On one face of the transcription elongation factor 1 homolog from Filarioidea, several β-strands and their connecting loops form a surface that mixes hydrophobic side chains with acidic and basic ones. This is the patch covered by our binder, an antibody Fv. Every structure and binding effect described here comes from computation, and none has been measured.

The target sequence is: MGKRKVKRKPPPKVKSIVPLETQFNCPFCNHERVCEVKMDRERNVGFISCRVCLEDFQTNINYLSEPIDVYSDWIDACEQANR

The starting antibody is: VH: EVQLVESGGGLVQPGGSLRLSCAASGFNIFSKPMNWVRQAPGKGLEWVGEILALSLGGTTHYAESVKGRFTISRDDSKNSLYLQMNSLKTEDTAVYYCARIPRVTFPGSDGTKYKAPWGQGTTVTVSS VL: DIVMTQTPLSLSVTPGQPASISCKSSQSLVNSDGFKLLNWVLQKPGQSPQRLIYEISNRDSGVPDRFSGSGSGTDFTLKISRVEAEDVGVYYCMQIRRYITFGQGTKLEIK

This is the structural model for those sequences.
């Protein structure tokens, strides 16, 4: 849960942003932080793929979507397939 | 091993119908966008249509030359892609390929690439 | 529709010499997200098509480094620095920005 247990330095002011999670655990091979997301906002599609087992997923996105939302959709789809 | 195998080609008269099949192994086709591409004798490659991943609603799109006559579908239980061709014309004579054509590519951790297989093709001849 | 214009349509090359194939698109193939939506496909004699270059300049697995792709926006080039006998076949540029369109093909032969 605590991916960052040590605060390295105070954040800068207004321009400081802690990046959203962009690497995710693979639901198929269980390797950690091996899934990468690409956002195609022209076609409103998010892509995610595991660099180890090469399993992938695509889902609809909108202008508010972030990589974590693509990953969440993939996890939901995997849970539905297992029912 | 990732593989695509087409079947169902043959000789058919103008106005007839034919259904092509594409069996996939080594990956699950319902989670991938899939395409049909054809090649008339002695000619170049022509895109026929696509079916998007199920997670995108399984939406289909077609080249103008086949719209309204051809229908792409897939069957999850058989891991197979289909092309239903109706109202066939002589200009539909071609070798038909199924292919995975990814819009984006992710390299693998061992240097492998995101696979983009094409099948061996199946021949459709539309002739009187 | 995005039109792809490929030149030359036929190319006869002495082994060991360079070859160059041009492809022009009617619209940019680098979209606003920075995706590079131009691939090169090779169809060797008697074989199905296979991807050669993806994202304008990246060689697919097993493609020798004598193949290179380059280009910007609407103008693209495939180069072979030293043609070998195994390079014979028909080369297609392929756009994947809006559906899929192929160039006419360039037949590469050894003379």
């Amino acid at each position: 849960m605590g991916k960052r247990k040590v605060k390295r330095k105070p954040p800068p002011k207004v321009k400081s942003i802690v990046p959203l999670e962009t690497q995710f655990n693979c639901p198929f091979c269980n390797h950690e932080r091996v899934c990468e997301v690409k956002m195609d906002r022209e076609r409103n599609v998010g892509f995610i793929s595991c660099r180890v087992c090469l399993e992938d997923f695509q889902t609809n996105i909108n202008y508010l979507s972030e990589p974590i939302d693509v990953y969440s959709d993939w996890i939901d789809a995997c849970e539905q397939a297992n029912r | 091993e990732v593989q695509l195998v087409e079947s169902g080609g043959g000789l058919v008269q103008p106005g007839g119908s034919l259904r092509l099949s594409c069996a996939a192994s080594g990956f699950n086709i319902f989670s991938k966008p899939m395409n049909w591409v054809r090649q008339a004798p002695g000619k170049g490659l022509e895109w026929v249509g696509e079916i998007l991943a199920l997670s995108l609603g399984g939406t289909t799109h077609y080249a103008e030359s086949v719209k309204g006559r051809f229908t792409i579908s897939r069957d999850d239980s058989k891991n197979s892609l289909y092309l239903q061709m109706n109202s066939l014309k002589t200009e539909d004579t071609a070798v038909y390929y199924c292919a995975r054509i990814p819009r984006v590519t992710f390299p693998g951790s061992d240097g492998t690439k995101y696979k983009a297989p094409w099948g061996q093709g199946t021949t459709v001849t539309v002739s009187s | 529709d995005i039109v792809m214009t490929q030149t030359p349509l036929s190319l006869s090359v002495t082994p060991g010499q360079p070859a160059s194939i041009s492809c022009k698109s009617s619209q940019s193939l680098v979209n606003s997200d920075g995706f590079k939506l131009l691939n090169w496909v090779l169809q060797k004699p008697g074989q199905s098509p296979q991807r050669l270059i993806y994202e304008i300049s990246n060689r697919d697995s097993g493609v020798p480094d004598r193949f290179s792709g380059s280009g910007s926006g609407t103008d693209f080039t495939l180069k072979i620095s030293r043609v070998e006998a195994e390079d014979v076949g028909v080369y297609y540029c392929m756009q994947i920005r809006r559906y899929i369109t192929f160039g006419q093909g360039t037949k590469l032969e050894i003379k």

Numbering runs sequentially along each chain, without an antibody scheme. Binder residues are labelled VH or VL. Each candidate is made from the working design, the best so far, and compared with it. Only a predicted improvement is carried forward.

The first candidate pairs VL D33E with VL E55R. VL D33, in CDR-L1, lies against target D40 and R41 and hydrogen-bonds to the backbone of R41 and E42, while VL E55, in CDR-L2, grazes target K38. The predicted grip loosens sharply. No reliable bound arrangement emerges, so contacts cannot assign blame to either substitution.

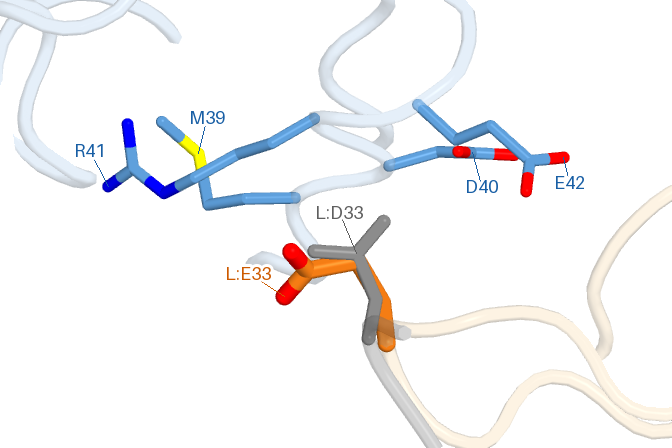
VL D33E beside target M39, D40, R41 and E42, with the old side chain gray, the new one orange and the target blue. Here and below, any dashes link polar atoms that lie close in one sampled model; a bond that most other predictions lack is treated as absent in the text.

VH T105E changes a CDR-H3 residue whose backbone hydrogen-bonds to target K38. Predicted binding improves, and this becomes the working design. The backbone bond stays, while VH V104 loses its contact with target K38. Glutamate may suit the positive charge of that lysine, but no salt bridge appears to confirm this.

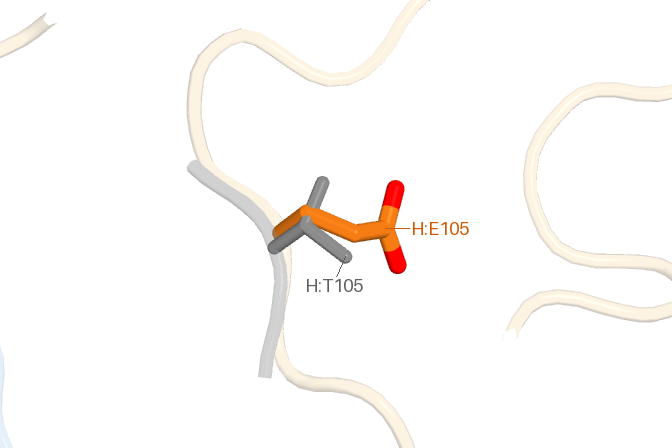
VH T105E, with no target residue close enough to draw.

VH P107E replaces a CDR-H3 proline that has no lasting contact with the target. With it applied, binding is expected to stay about the same, so it is not kept. The glutamate only brushes target R51, and contacts gained nearby bring no clear benefit.

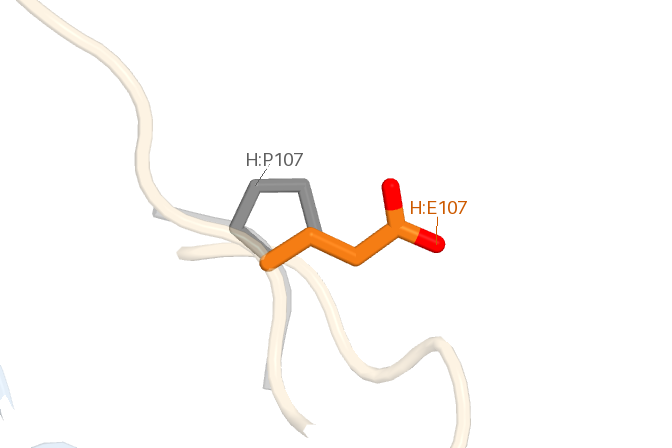
VH P107E, with no target residue within drawing distance.

The next candidate combines VH P33L, L56S, R103P and S109L. VH P33 rests on target Q58, and VH L56 on target V45, Q58, T59 and N60. VH R103 forms a salt bridge with target D40 and lies against R43 and F47, while VH S109 shares a backbone hydrogen bond with target R51. The modelled grip becomes far looser. VH L109 gains packing on target R51 and V52, but VH L33 and S56 hardly reach the surface, and VH P103 keeps only target F47. The lost packing and salt bridge probably both matter, though their effects cannot be separated.

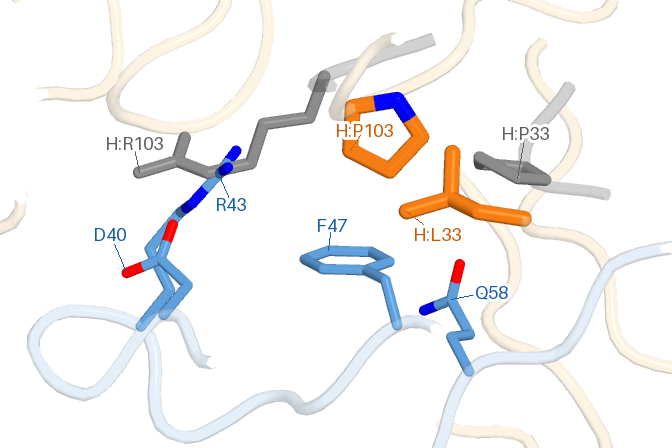
VH R103P and P33L with target D40, R43, F47 and Q58.

VH L56N changes only the CDR-H2 leucine that covers target V45 and Q58 through N60. Computed binding deteriorates badly, and the antibody cannot be placed with confidence. A small polar amide is plausibly a poor replacement for a hydrocarbon side chain lying across these strands.

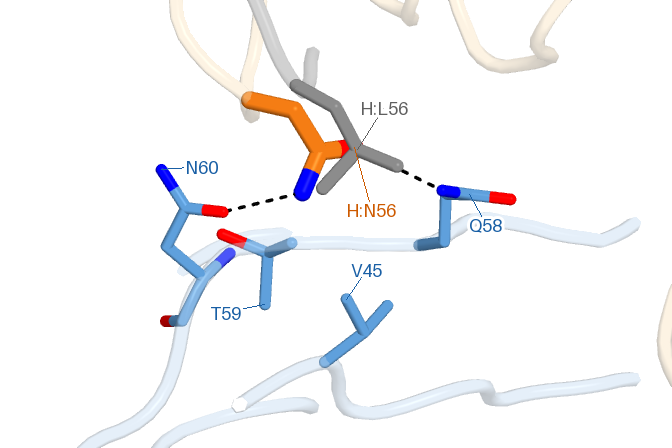
VH L56N with target V45, Q58, T59 and N60.

VL D33E now comes alone, lengthening the aspartate that bonds to the backbone of target R41 and E42. Contact with the target is expected to weaken greatly. The glutamate still touches target D40 and R41, but the hydrogen bonds are gone. In this version of the loop, the extra methylene seems to put the carboxylate out of position.

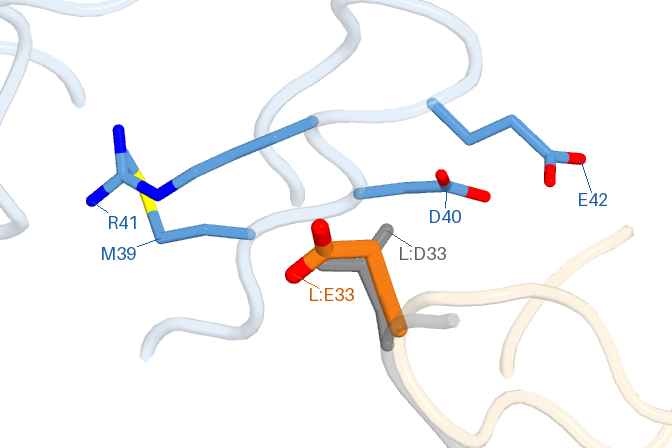
VL D33E with target M39, D40, R41 and E42.

VH K32Y swaps out a CDR-H1 lysine that rests on target D56 and forms a salt bridge with it. The predicted grip loosens. Tyrosine still touches D56 and hydrogen-bonds to it, but carries no charge. VH R100 also loses its salt bridge to that aspartate, and CDR-H3 gives up contacts with target F47 and R51. Together these losses probably outweigh the new bond.

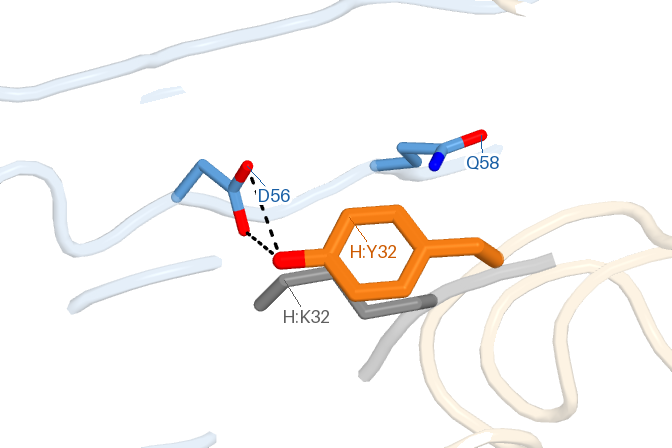
VH K32Y with target D56 and Q58.

VL N31H replaces a CDR-L1 asparagine that touches and hydrogen-bonds to target E42. Relative to the working design, modelled binding deteriorates severely. There is no dependable complex to inspect, though the ring may be too bulky for this spot.

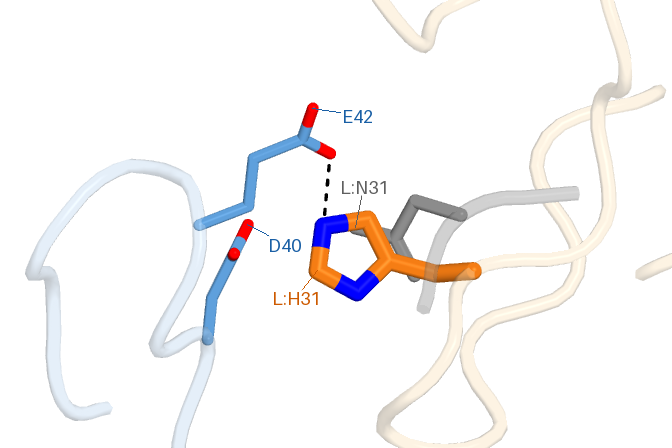
VL N31H with target D40 and E42.

VH L54A, in CDR-H2, comes together with VH P107E. Neither original residue stays in touch with the target. Binding is expected to remain roughly unchanged, and neither substitution is kept. The alanine makes no lasting contact either, and the glutamate skims target R51 and L54. Since VH P107E alone behaves much the same, the VH L54 side chain seems to contribute little.

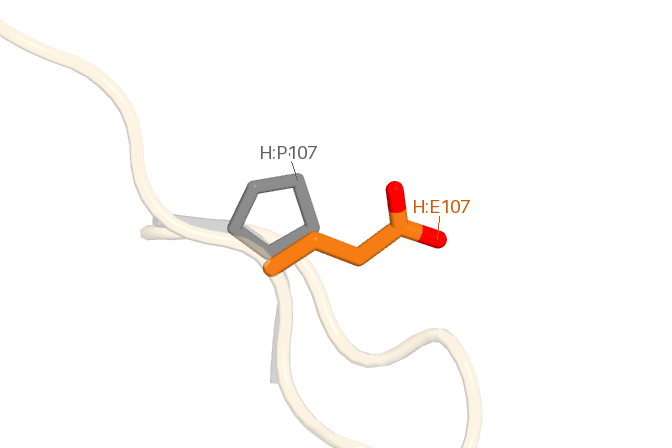
VH P107E, with no target residue near enough to show.

Another candidate joins VH K32Y to VH P107E, replacing the lysine paired with target D56 and the proline that sits clear of the surface. The computed grip loosens drastically, and no trustworthy complex forms. This is worse than either substitution alone, and there are no contacts to explain why.

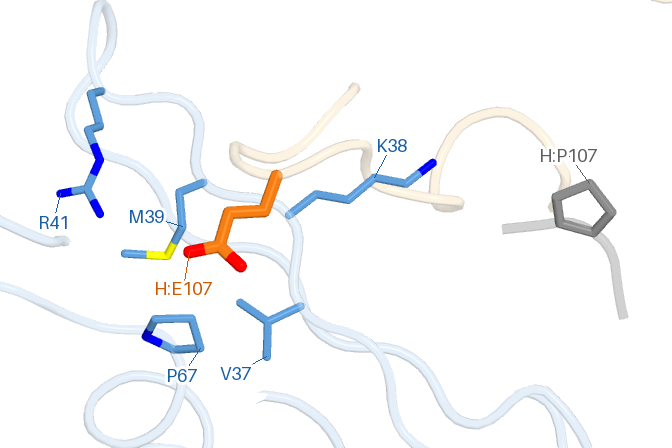
VH P107E, with the variant overlaid on the earlier design's pose and target V37, K38, M39, R41 and P67 drawn.

Next come VH L56S, R100S, E105K and F106I together. VH L56 covers the patch around target V45, VH R100 pairs with target D56, and the VH E105 backbone bonds to target K38. The ring of VH F106 spreads over target E36, K38, F47, I48 and S49. Predicted binding falls steeply, leaving the antibody's position uncertain. Smaller side chains on the strands, a missing salt bridge and a lysine near target K38 could each contribute.

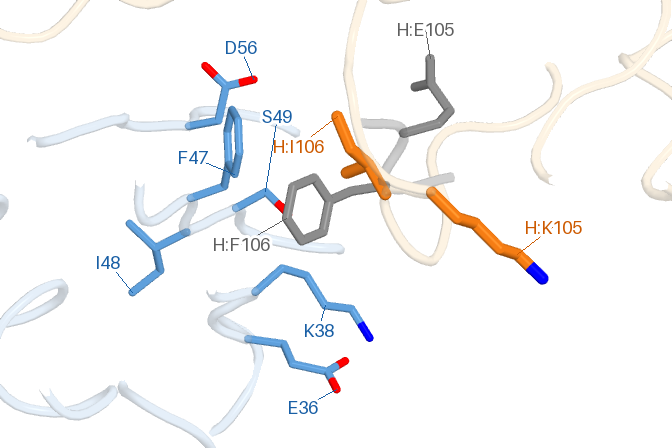
VH F106I and E105K with target E36, K38, F47, I48, S49 and D56.

VL S32E changes a CDR-L1 serine that just reaches target E42. Contact with the target is expected to strengthen, making this the working design, with VH T105E still in place. The glutamate has no lasting target contact of its own. However, VH R103 gains a salt bridge with target E42 and settles against D40, and VL R97 now leans on target E42. The benefit may therefore be indirect, through better seating of these arginines.

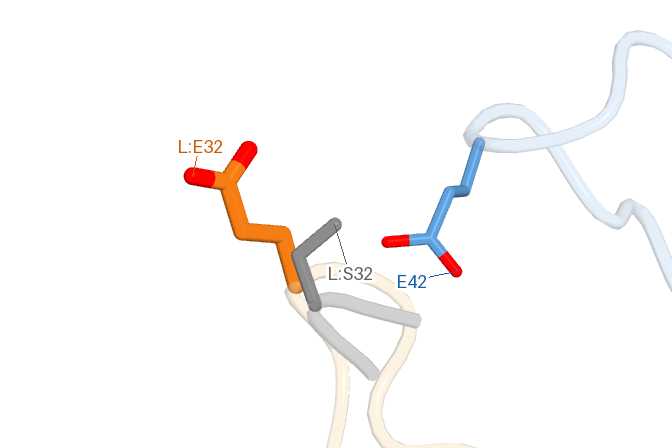
VL S32E with target E42.

The following candidate combines VH P33E and P107E with VL N31S and D33E. VH P33 rests on target Q58, and VH P107 now grazes target R51. VL N31 hydrogen-bonds to target E42, and VL D33 to the backbone of target R41 and E42. The modelled grip tightens, and all four substitutions enter the working design. VH E33 forms a salt bridge with target R43, a plausible source of the gain, though no candidate tests it alone. VH E107 and VL S31 touch the target only lightly, while VH S109 adds contacts with target R51. VL E33, so costly on its own, here keeps a hydrogen bond to the backbone of target R41, perhaps because the smaller VL S31 leaves it room.

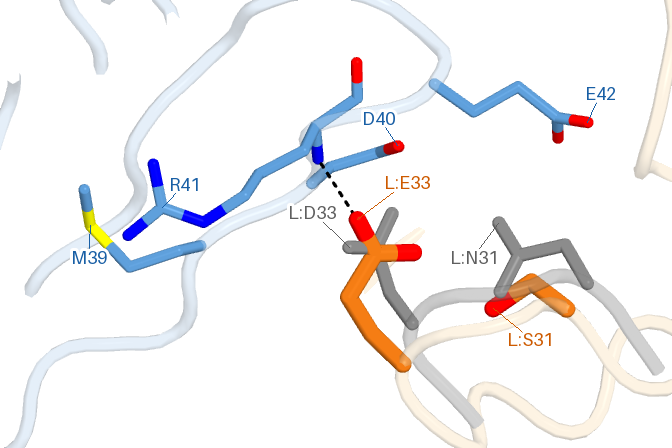
VL D33E and N31S with target M39, D40, R41 and E42.

VH K32Y is now paired with VH L56I. The lysine has a salt bridge to target D56, and the leucine lies over target V45, Q58, T59 and N60. Computed binding improves, and both are carried forward. Isoleucine covers the same residues as leucine. Tyrosine again touches and hydrogen-bonds to target D56, and VH R100 again loses its salt bridge. Because VH K32Y hurt earlier, either the isoleucine fits better or the intervening substitutions have made tyrosine more suitable. The contacts do not settle which.

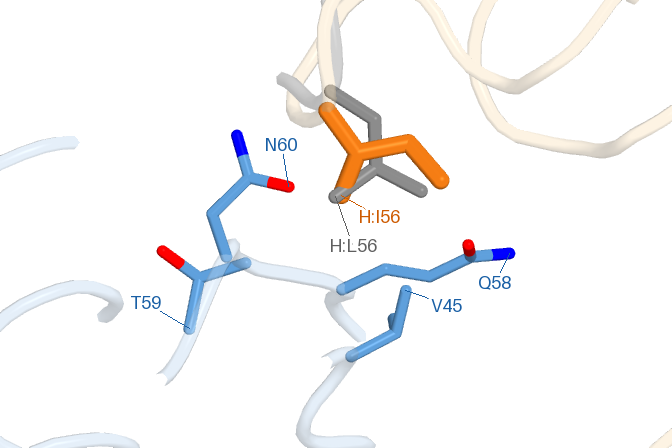
VH L56I with target V45, Q58, T59 and N60.

VH V104K replaces a CDR-H3 valine that sits against target K38 and F47. Binding is expected to weaken greatly. The new lysine loses target F47 and brings its positive charge close to K38. Next door, VH E105 loses its backbone bond to target K38, and VH F106 its contact with target I48. Repulsion and disturbed packing likely outweigh the hydrogen bonds that VH Y114 gains with target S49 and L54.

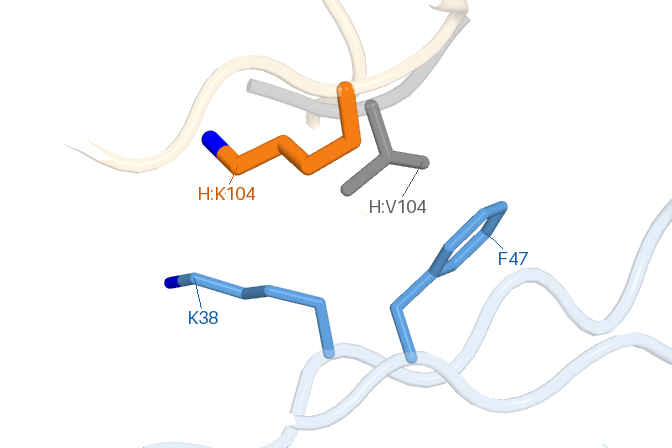
VH V104K with target K38 and F47.

VH R103D and S109W both alter CDR-H3. The arginine forms salt bridges with target D40 and E42, and the serine lies against target R51 and bonds to its backbone. The predicted grip loosens sharply, and the antibody shifts on the target. The aspartate only brushes target R43 and F47, and the tryptophan finds no stable contact. An acid is probably unwelcome beside target D40 and E42, and the large ring may not fit where serine did, but their shares of the loss are unknown.

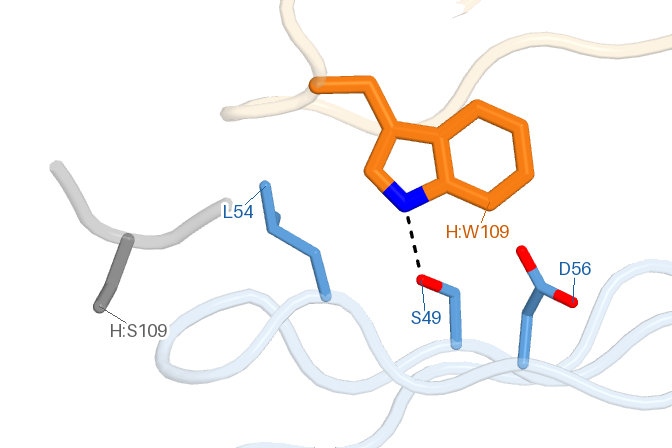
VH S109W, with the old binder overlaid on the new pose and target S49, L54 and D56 drawn.

The best design overall carries VH K32Y, P33E, L56I, T105E and P107E, together with VL N31S, S32E and D33E. It is predicted to bind far better than the starting antibody, and its interface is modelled with confidence.

Its sequence is: VH: EVQLVESGGGLVQPGGSLRLSCAASGFNIFSYEMNWVRQAPGKGLEWVGEILALSIGGTTHYAESVKGRFTISRDDSKNSLYLQMNSLKTEDTAVYYCARIPRVEFEGSDGTKYKAPWGQGTTVTVSS VL: DIVMTQTPLSLSVTPGQPASISCKSSQSLVSEEGFKLLNWVLQKPGQSPQRLIYEISNRDSGVPDRFSGSGSGTDFTLKISRVEAEDVGVYYCMQIRRYITFGQGTKLEIK

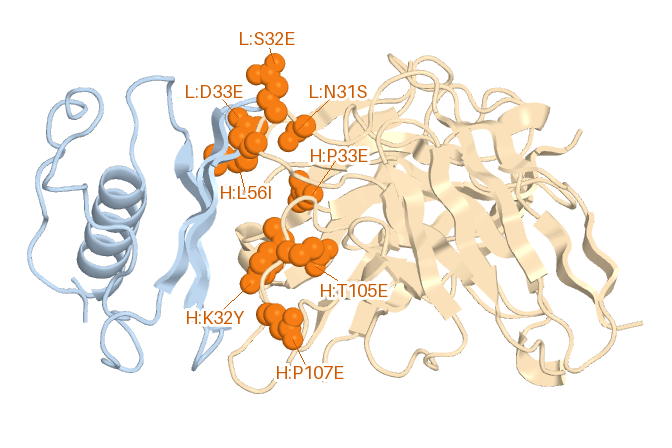
The whole final complex, with the target pale blue, the binder pale orange and the side chains that differ from the start as orange spheres.

On this target, the predictions favor hydrophobic side chains over the strands: isoleucine or leucine at VH 56 for target V45 and Q58 through N60, and valine at VH 104 and phenylalanine at VH 106 around target K38 and F47. VL F35 extends that cover over target K38 through D40. Hydrogen bonds tie VH S55 to target Q58, VH E105 to target K38, VH S109 to target R51, and VH Y32 and Y114 to target D56.

Around the charged stretch from target D40 to R43, they favor arginines at VH 103 and VL 97 facing the acids, and an acidic side chain at VL 33 that can reach the backbone of target R41. Glutamate helps at VH 105 and VL 32, and possibly at VH 33. They argue against small polar residues at VH 56, a lysine at VH 104 beside target K38, histidine at VL 31, and combinations that remove VH R103. VL D33E and VH K32Y are best judged in context, since each weakens predicted binding alone, yet both belong to the best design.